Client: The most distinctive feature of this site is a phenylalanine flanked by two arginines, on a YozE family protein from Geobacillus. I want to know what makes an antibody Fv, VH plus VL, better against it.
Target sequence: MARSFYRYLLRFRHGCEEDPIVRFANGAYDDHSFPKGSADYEELSGYLEVHSDYLESMVLFDELWEQFLHEA
Starting design: VH: EVQLQQSGAELVKPGSSVKISCKTSGDTFTIYAINWVKQSHGKSLEWIGNIFTDFDITRYNQKFKGKATLTVDKSSSTAYIQLNSLTSEDSAVYYCARDDGVDDDGVPQDMAYWGQGTTLTVSS VL: DIVMTQSPASLSASVGDTVTITCRASEFIKNELTWYQQKQGGSPQLLVYAASNLADAVPSRFSGSGSGTQFSLKINRLQPEDFGTYYCQHDYKSTTAFGGGTKLEIK

Predicted complex (target, then binder):
Amino acid sequence: MARSFYRYLLRFRHGCEEDPIVRFANGAYDDHSFPKGSADYEELSGYLEVHSDYLESMVLFDELWEQFLHEA
Amino acid sequence: EVQLQQSGAELVKPGSSVKISCKTSGDTFTIYAINWVKQSHGKSLEWIGNIFTDFDITRYNQKFKGKATLTVDKSSSTAYIQLNSLTSEDSAVYYCARDDGVDDDGVPQDMAYWGQGTTLTVSS
Amino acid sequence: DIVMTQSPASLSASVGDTVTITCRASEFIKNELTWYQQKQGGSPQLLVYAASNLADAVPSRFSGSGSGTQFSLKINRLQPEDFGTYYCQHDYKSTTAFGGGTKLEIK
């Protein structure tokens, strides 16, 4: 199965909630509308610009995105 | 397939420290959580904490704060637990375990891969 | 902290029996309940995740059920290789804990 950013992000769910990466992962998991199959930066960034109540900043998303690509 | 190989048994004196290793092999992903679990003889499993291989994310069971320190060496795919100020109550088998992220349906899997265990004996 | 209570603590059964082991959480944990099997001399092995999903290569005679605070593991047509200790575990939000275990012994 092709990897997605969602599947990468969910690896962080079981960390300390004081960490914004962990809050992002758990927020995305609880967000029924999250584009779970996406590996498209423009789709994800556009979604998160509008639906970012659990994302501390777009900088955080960009940092995780870069690591996701490095893993691929 | 993913395999976790732990360092060998340890026999140590009270008051000393020990460091147990857990090396992951068998896939290409470099970001995952390593969990550490204690099993005293004749007793249940106790979760000690976990550490992610990047982003300095750690989580500890409050009971083990000050007793255990979790670290990782990303370049060698090896996680470590250091146990300090050892007493006979620290004698146990220590396991590392790794998640497998999410399955093909997007459902998270916890502690899918386990090391063989490391027996620690603290005796005078 | 969320306390996991397993019952029974031990259980004797014969090959071919159907057995049920239960796990109760002291607080709501949704479906974030995992079952492990530990055979004597071995490491724990993942059996069921997310309350009801069988891990790879686990025989279909195992089934998990429940949500919220009450969970069960059922083993149909018990086989000799099924004897050992079974543990439940939650990893709900920022905490995790194991149950006390259920030792399944041959009668």
């Amino acid at each position: 199965m092709a990897r997605s950013f969602y599947r990468y992000l969910l690896r962080f769910r079981h960390g300390c909630e004081e960490d914004p990466i962990v809050r992002f992962a758990n927020g995305a998991y609880d967000d029924h509308s999250f584009p779970k199959g996406s590996a498209d930066y423009e789709e994800l960034s556009g979604y998160l610009e509008v639906h970012s109540d659990y994302l501390e900043s777009m900088v955080l998303f960009d940092e995780l995105w870069e690591q996701f690509l490095h893993e691929a | 397939e993913v395999q976790l190989q732990q360092s060998g048994a340890e026999l140590v004196k009270p008051g000393s420290s020990v460091k147990i290793s857990c090396k992951t092999s068998g896939d290409t992903f470099t970001i995952y959580a390593i969990n550490w679990v204690k099993q005293s003889h004749g007793k249940s499993l106790e979760w000690i904490g976990n550490i992610f291989t990047d982003f300095d994310i750690t989580r500890y069971n409050q009971k083990f704060k000050g007793k255990a320190t979790l670290t990782v060496d990303k370049s060698s795919s090896t996680a470590y637990i250091q146990l300090n100020s050892l007493t006979s109550e620290d004698s146990a088998v220590y396991y590392c375990a790794r998640d497998d992220g999410v399955d093909d349906d997007g459902v998270p899997q916890d502690m899918a891969y386990w090391g063989q265990g490391t027996t620690l004996t603290v005796s005078s | 902290d969320i306390v996991m209570t397993q019952s029974p603590a031990s259980l004797s059964a014969s090959v071919g029996d159907t057995v049920t082991i239960t796990c109760r959480a002291s607080e709501f944990i949704k479906n974030e309940l995992t079952w492990y099997q530990q055979k004597q001399g071995g490491s724990p092995q993942l059996l069921v995740y997310a309350a009801s999903n069988l891990a790879d290569a686990v025989p279909s005679r195992f089934s998990g059920s429940g949500s919220g605070t009450q969970f069960s593991l059922k083993i149909n047509r018990l086989q000799p290789e099924d004897f050992g200790t079974y543990y439940c575990q939650h990893d709900y939000k920022s905490t995790t804990a194991f149950g006390g275990g259920t030792k399944l012994e041959i009668k």

Consultant: That phenylalanine is target F12, between target R11 and R13. Everything said here about structure or binding is computed; none of it has been measured. In the starting model, VH I31, F52, F55 and I57 rest against target F12. Acids face the arginines: VH D99 pairs with target R11, VH D104 with target R7, and VL E32 with target R13. Residues are numbered sequentially along each chain. A mutant's replacements are kept only if I say they are carried forward.

Client: Start with CDR-H2 of VH: T58->S plus R59->N.

Consultant: Predicted binding is much weaker. R59's side chain hydrogen-bonds to the backbone of target H14 and lies along target H14 and G15, while T58 only grazes target C16. The mutant's modelled pose is too uncertain to show new contacts. Asparagine is shorter and uncharged, so it probably cannot replace the arginine's reach.

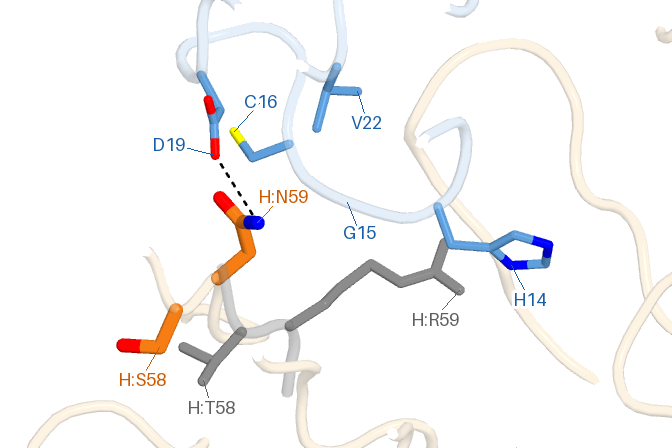
VH R59->N and T58->S near target H14, G15 and C16, with the old side chains gray, the new ones orange and the target's residues blue. In every panel, a dashed line is a polar contact in that particular model; the text goes by what most predictions agree on, which may be fewer bonds.

Client: Next, D54->Q plus F55->L in CDR-H2, and D103->E in CDR-H3, all VH.

Consultant: This mutant is expected to be a weaker binder. F55 sits against target F12, I21, L64 and Q67; D54 lightly meets target Q67, and D103 uses its backbone to hydrogen-bond target R7. No reliable pose emerges for the replacements. Leucine's lack of an aromatic ring may matter at 55, but three changes came together.

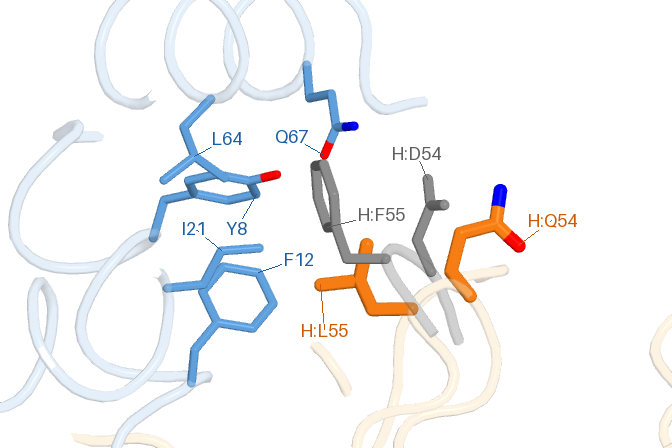
VH F55->L and D54->Q, with target F12, I21, L64 and Q67.

Client: What about VH I31->R in CDR-H1 with VL E32->S in CDR-L1?

Consultant: The pair is predicted to be strongly deleterious. I31 touches target Y8, F12 and E71, and its backbone hydrogen-bonds target E71. VL E32 forms a salt bridge with target R13. The new contacts can't be read with confidence, but serine has no charge to offer target R13, a likely part of the loss.

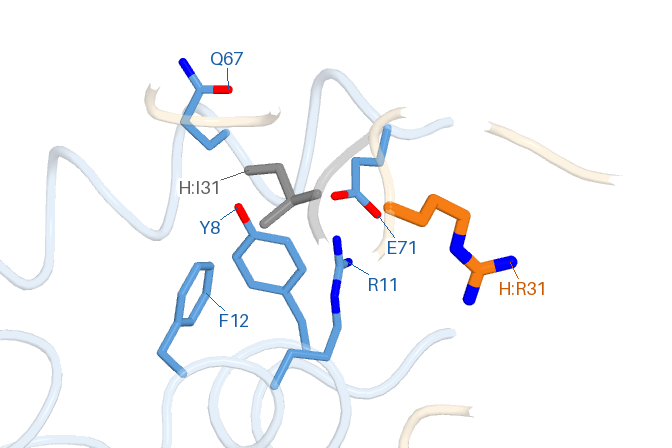
VH I31->R beside target Y8, F12 and E71.

Client: And VH F55->P with VL E32->T?

Consultant: Predicted binding is again much weaker. F55 still fills the space by target F12, I21, L64 and Q67 in the best design so far, and VL E32 still pairs with target R13. The mutant has no dependable pose. Proline is smaller and has no aromatic ring, so it probably covers that greasy patch poorly; the change at VL 32 may contribute too.

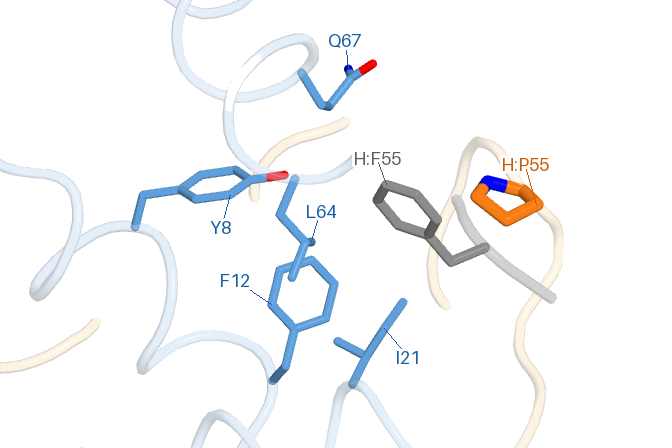
VH F55->P laid onto the earlier design's pose, with target F12, I21, L64 and Q67.

Client: Now three in VH: F29->L in CDR-H1, I57->L in CDR-H2 and D110->K in CDR-H3.

Consultant: Predicted binding is essentially unchanged. Residue 29 shifts from target R3 to target R11. L57 keeps target I21 but loses F12 and D19, and K110 gives up a hydrogen bond to target H14 for a light touch on G15. I31 also loses its packing against target Y8 and E71, and F52 its contact with H14, while R59 gains target D19. So many losses without a penalty is something the contacts don't explain.

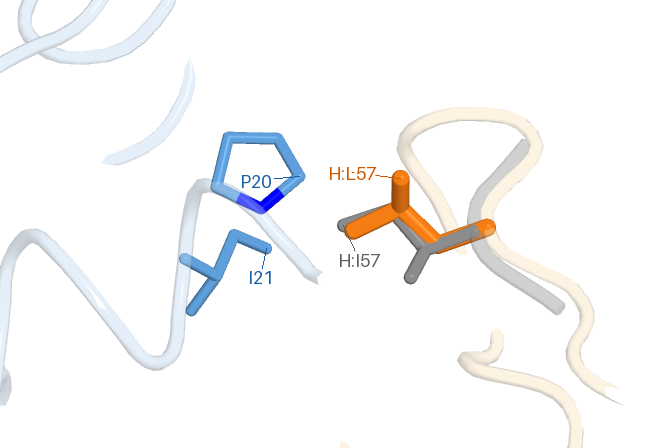
VH I57->L near target P20 and I21, with the old binder laid onto the new pose.

Client: Try VH F29->L plus I31->T in CDR-H1, and P108->R in CDR-H3.

Consultant: Predicted binding is stronger, so L29, T31 and R108 are carried forward. L29 moves from target R3 to R11. T31 keeps target Y8 and F12 and adds R11, but gives up I31's packing and backbone hydrogen bond to target E71. R108 shows no lasting contact where P108 had met target Y29, and V102 loses target R7. Threonine's mix of methyl and hydroxyl may suit these mixed neighbors, though no single replacement can claim the gain.

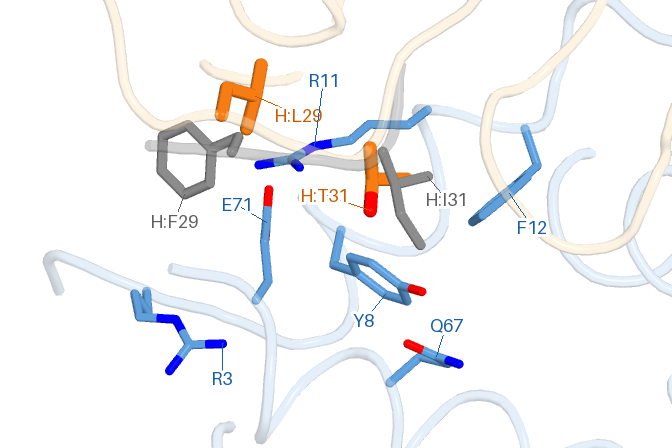
VH I31->T and F29->L, with target R3, Y8, R11, F12 and E71.

Client: From there, VH T31->S, F52->Y and I57->L?

Consultant: This mutant is expected to be a much weaker binder. T31 contacts target Y8, R11 and F12; F52 covers F12 and H14; I57 reaches F12, D19 and I21. What replaces those contacts is unclear, as the pose is unreliable. Serine lacks threonine's methyl, which may cost some contact with target F12, but the three changes can't be separated.

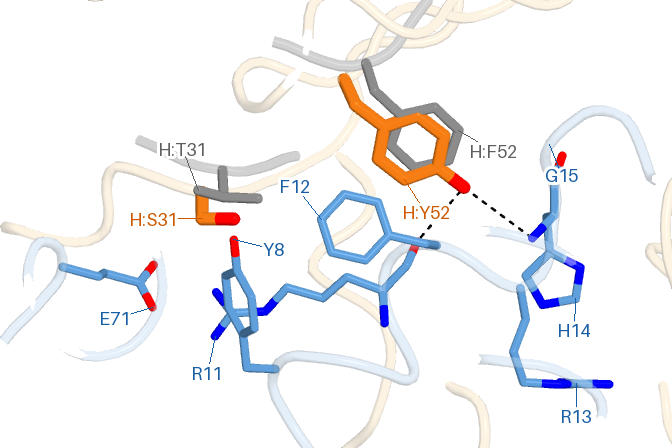
VH F52->Y and T31->S around target Y8, R11, F12 and H14.

Client: Consider F52->K, D54->F and T58->P, all in VH CDR-H2.

Consultant: Together they are predicted to be strongly deleterious. F52 lies on target F12 and H14, D54 brushes Y8 and Q67, and T58 brushes C16. The replacements settle into no trustworthy arrangement. Lysine puts a charge where an aromatic ring had met target F12, a plausible source of trouble.

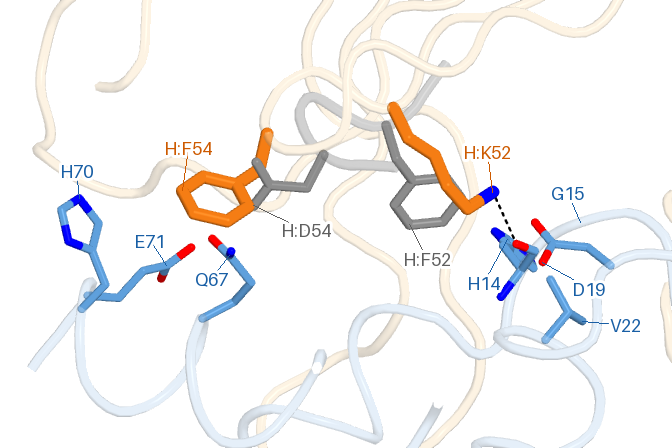
VH F52->K and D54->F, with target H14, G15, Q67 and E71.

Client: What does VH T31->V do alongside G101->S in CDR-H3?

Consultant: Predicted binding is much reduced. V31 retains target Y8 and F12 but loses R11, and S101 lacks even G101's slight touch on R11. VL S94 trades its hydrogen bond to the backbone of target E17 for packing against that residue. Valine resembles threonine in size but has no hydroxyl, which may hurt in this partly polar spot. The contact changes look too small to explain so large a drop.

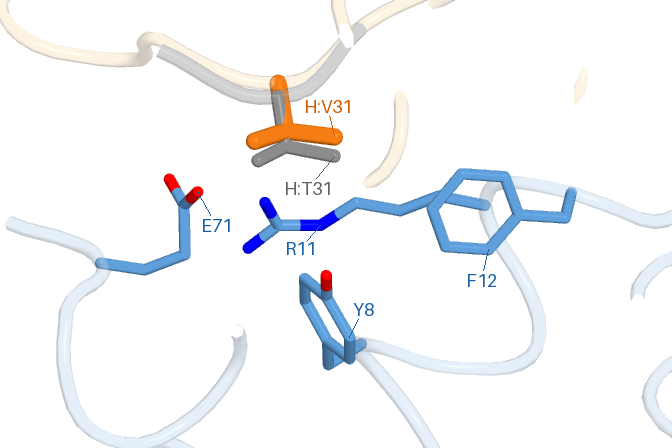
VH T31->V beside target Y8, R11, F12 and E71.

Client: Then VH L29->F, F52->L and D54->H?

Consultant: This one is expected to reduce affinity. F29 loses L29's contact with target R11, whereas L52 keeps both F12 and H14. H54 even gains packing and a hydrogen bond with target Q67, but VL S94 loses its hydrogen bond to the backbone of E17. Perhaps the new polar contact doesn't repay the losses; the contacts don't settle it.

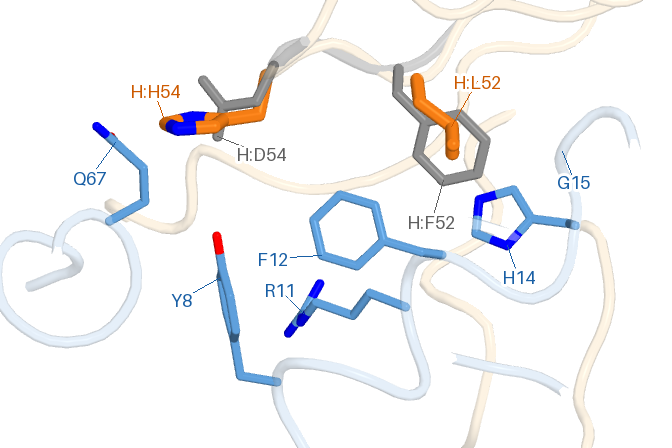
VH F52->L and D54->H near target F12, H14 and Q67.

Client: Next, VH N50->I in CDR-H2 with VL D91->Q and S94->R in CDR-L3.

Consultant: Predicted binding is much weaker. The side chains of VH N50 and VL S94 hydrogen-bond the backbones of target H14 and E17, respectively, and VL D91 lies against H14. No firm pose shows what follows. Isoleucine's side chain cannot form hydrogen bonds, so losing the N50 contact is a likely cost, but the VL changes may share the blame.

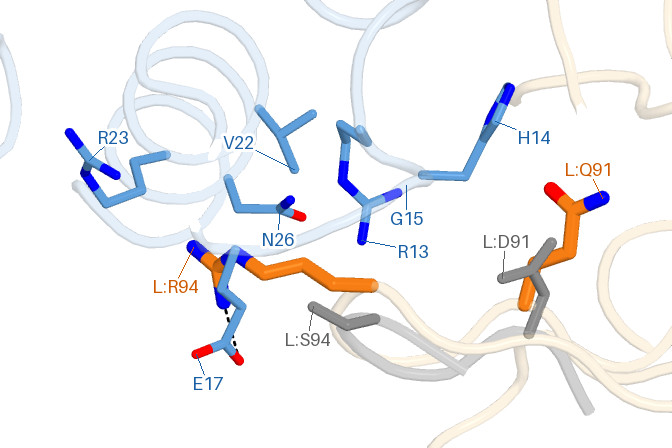
VL S94->R and D91->Q near target R13, H14 and E17.

Client: And VH I57->M with D103->E?

Consultant: The combination is predicted to be strongly deleterious. I57 touches target F12, D19 and I21, while D103 now makes only slight contact with target R7. The mutant's contacts can't be modelled reliably. Methionine is longer and more flexible, so it may fill this spot less neatly, but glutamate at 103 is equally open to suspicion.

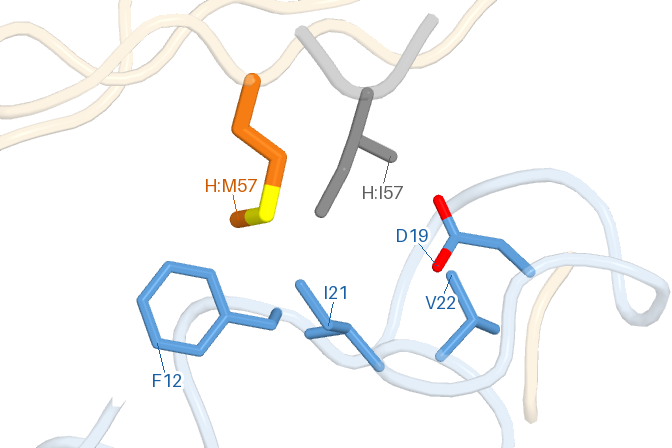
VH I57->M beside target F12, D19 and I21.

Client: How about VH L29->N and T31->S, plus VL D91->S?

Consultant: It is expected to be a much weaker binder. In the best design so far, L29 contacts target R11, T31 reaches Y8, R11 and F12, and VL D91 lies against H14. The replacement pose is too doubtful to compare. Serine at VL 91 is smaller and uncharged, which may weaken the hold on target H14, but nothing isolates that effect.

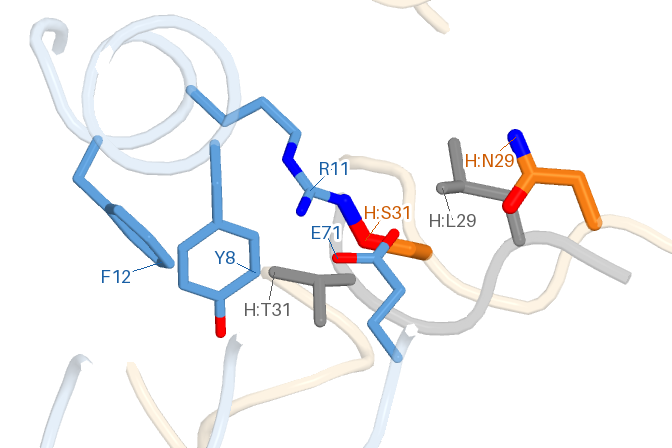
VH T31->S and L29->N, with target Y8, R11, F12 and E71.

Client: Now VH F52->I and F55->M, with G106->K in CDR-H3.

Consultant: Predicted binding is weaker. I52 keeps target F12 but loses H14; M55 keeps F12, I21 and Q67 but loses L64. K106 drops G106's faint contacts with R7 and L10. Q109 gains target H14, while VL S94 loses its hydrogen bond to the backbone of E17. Methionine has no aromatic ring, a possible reason for the poorer fit at 55.

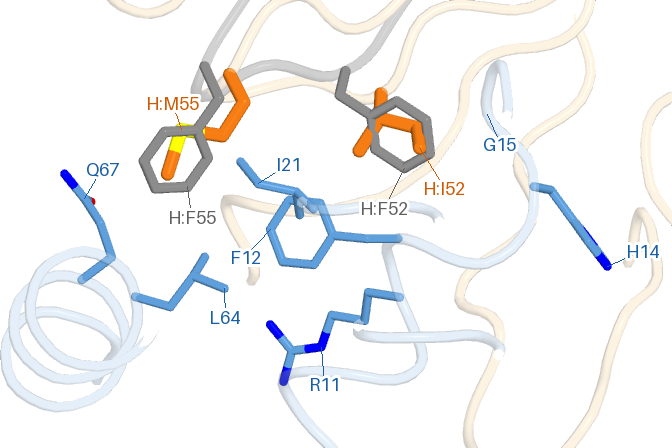
VH F55->M and F52->I near target F12, H14, L64 and Q67.

Client: What about VH F52->I and I57->L with D99->Q in CDR-H3?

Consultant: This set is predicted to be about neutral, so it is not adopted. I52 keeps target F12 and loses H14, L57 holds the same F12, D19 and I21 contacts as isoleucine, and residue 99 stays only lightly against H14. D54 gains a hydrogen bond to target Y8 and packing on F12, while VL S94 loses its hydrogen bond to E17's backbone. Gains and losses may simply offset each other.

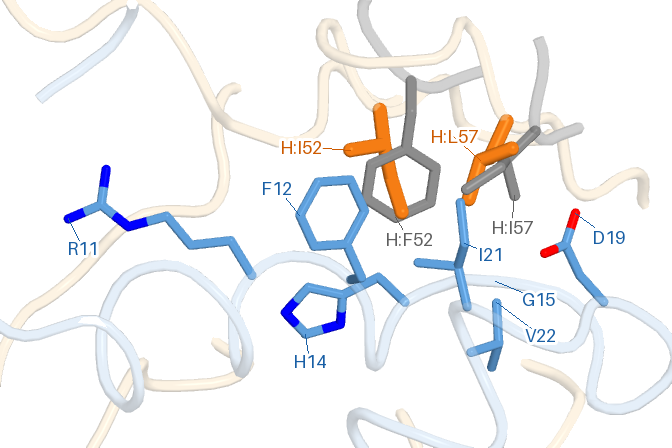
VH I57->L and F52->I, with target F12, H14, D19 and I21.

Client: Take larger side chains in VH: T31->Y, F55->W and G106->Y.

Consultant: Predicted binding is much weaker. T31 meets target Y8, R11 and F12; F55 meets F12, I21, L64 and Q67; G106 only skims R7 and L10. The new contacts remain unresolved. Added bulk at three positions probably disturbs the fit, though which one matters most is unknown.

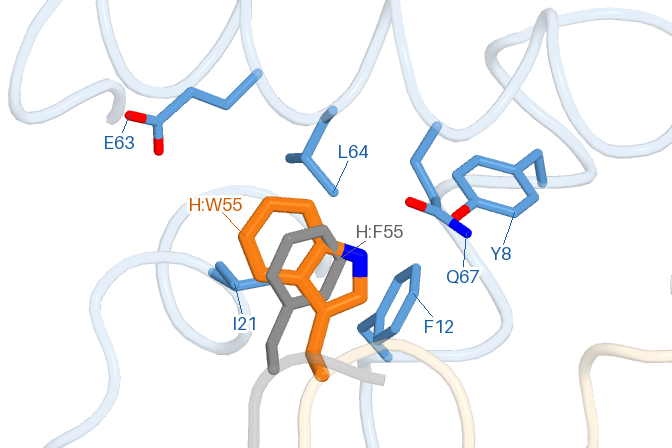
VH F55->W near target F12, I21, L64 and Q67.

Client: Then VH I57->L with G101->D?

Consultant: Predicted binding is improved, and L57 and D101 are carried forward. L57 keeps target F12, D19 and I21, while D101 turns a light touch on target R11 into a salt bridge. T31 gains a hydrogen bond to Y8, D54 packs against Q67, and F55 adds E63. Against that, N50 and R59 lose hydrogen bonds to the backbone of H14, and F52 loses its H14 contact. The new pairing of opposite charges is the likeliest help, though it was not tested alone.

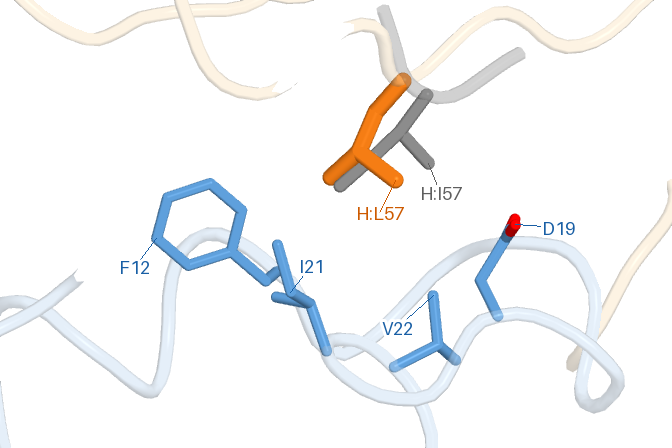
VH I57->L beside target F12, D19 and I21.

Client: And VH F52->I, D54->T and Q109->L?

Consultant: This mutant is expected to be a stronger binder, and I52, T54 and L109 are carried forward. I52 keeps target F12 but loses R11. T54 keeps Q67, adds F12 and hydrogen-bonds E71. Residue 109 has no steady target contact before or after. T31 gains packing on R11 and a hydrogen bond to E71, but loses its hydrogen bond to Y8 and its backbone one to R11. N50 regains its bond to the backbone of H14, while T30 loses its backbone bond to E71. Replacing D54's negative charge with a neutral hydroxyl near acidic E71 plausibly helps.

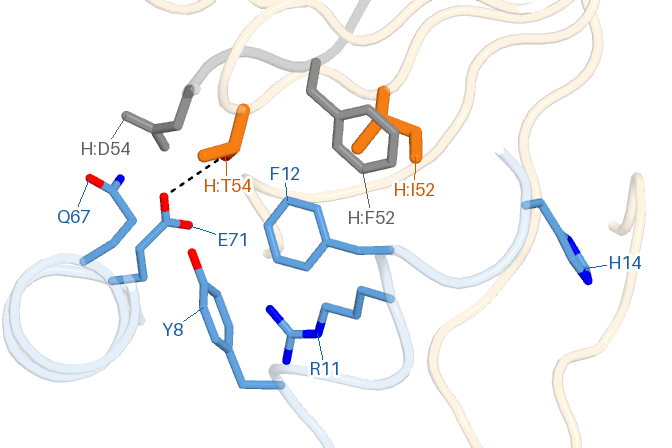
VH D54->T and F52->I around target R11, F12, Q67 and E71.

Client: Which design finishes on top?

Consultant: The last mutant does, with predicted binding far stronger than the starting design's. It carries VH F29->L, I31->T, F52->I, D54->T, I57->L, G101->D, P108->R and Q109->L; VL is unchanged.
Final design: VH: EVQLQQSGAELVKPGSSVKISCKTSGDTLTTYAINWVKQSHGKSLEWIGNIITTFDLTRYNQKFKGKATLTVDKSSSTAYIQLNSLTSEDSAVYYCARDDDVDDDGVRLDMAYWGQGTTLTVSS VL: DIVMTQSPASLSASVGDTVTITCRASEFIKNELTWYQQKQGGSPQLLVYAASNLADAVPSRFSGSGSGTQFSLKINRLQPEDFGTYYCQHDYKSTTAFGGGTKLEIK

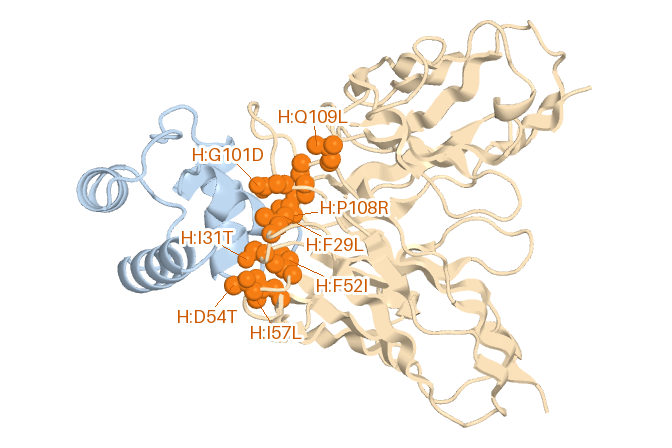
The whole final complex, with the target pale blue, the binder pale orange and the side chains that differ from the start shown as orange spheres.

Client: So what does this target want from a binder?

Consultant: The predictions favor a greasy center ringed by matched charges and hydrogen bonds. At VH 55, keep phenylalanine against target F12, I21, L64 and Q67: mutants with leucine, methionine, proline or tryptophan there all scored lower. VH 57 suits isoleucine or leucine; the methionine mutant did poorly. VH 52 accepts isoleucine in the right company, whereas the lysine and tyrosine mutants fell sharply.

Around that center, small polar threonine looks best at VH 31 and 54, near target E71. At 31, mutants with arginine, serine, valine or tyrosine all lost heavily. Acids suit the arginines: VH D101 for target R11, VH D104 for R7 and VL E32 for R13. Near target H14, keep VH N50, VH R59 and VL D91. VH R108 also contacts target R11 and H14 in the final model, though it showed no steady contact when introduced.

Avoid removing the acid at VL 32, shortening VH R59, or adding bulk at VH 31, 55 and 106 together. Hold all of this with some doubt: every mutant combined at least two replacements, so no position's effect was isolated, and even the strongest design is only predicted to bind.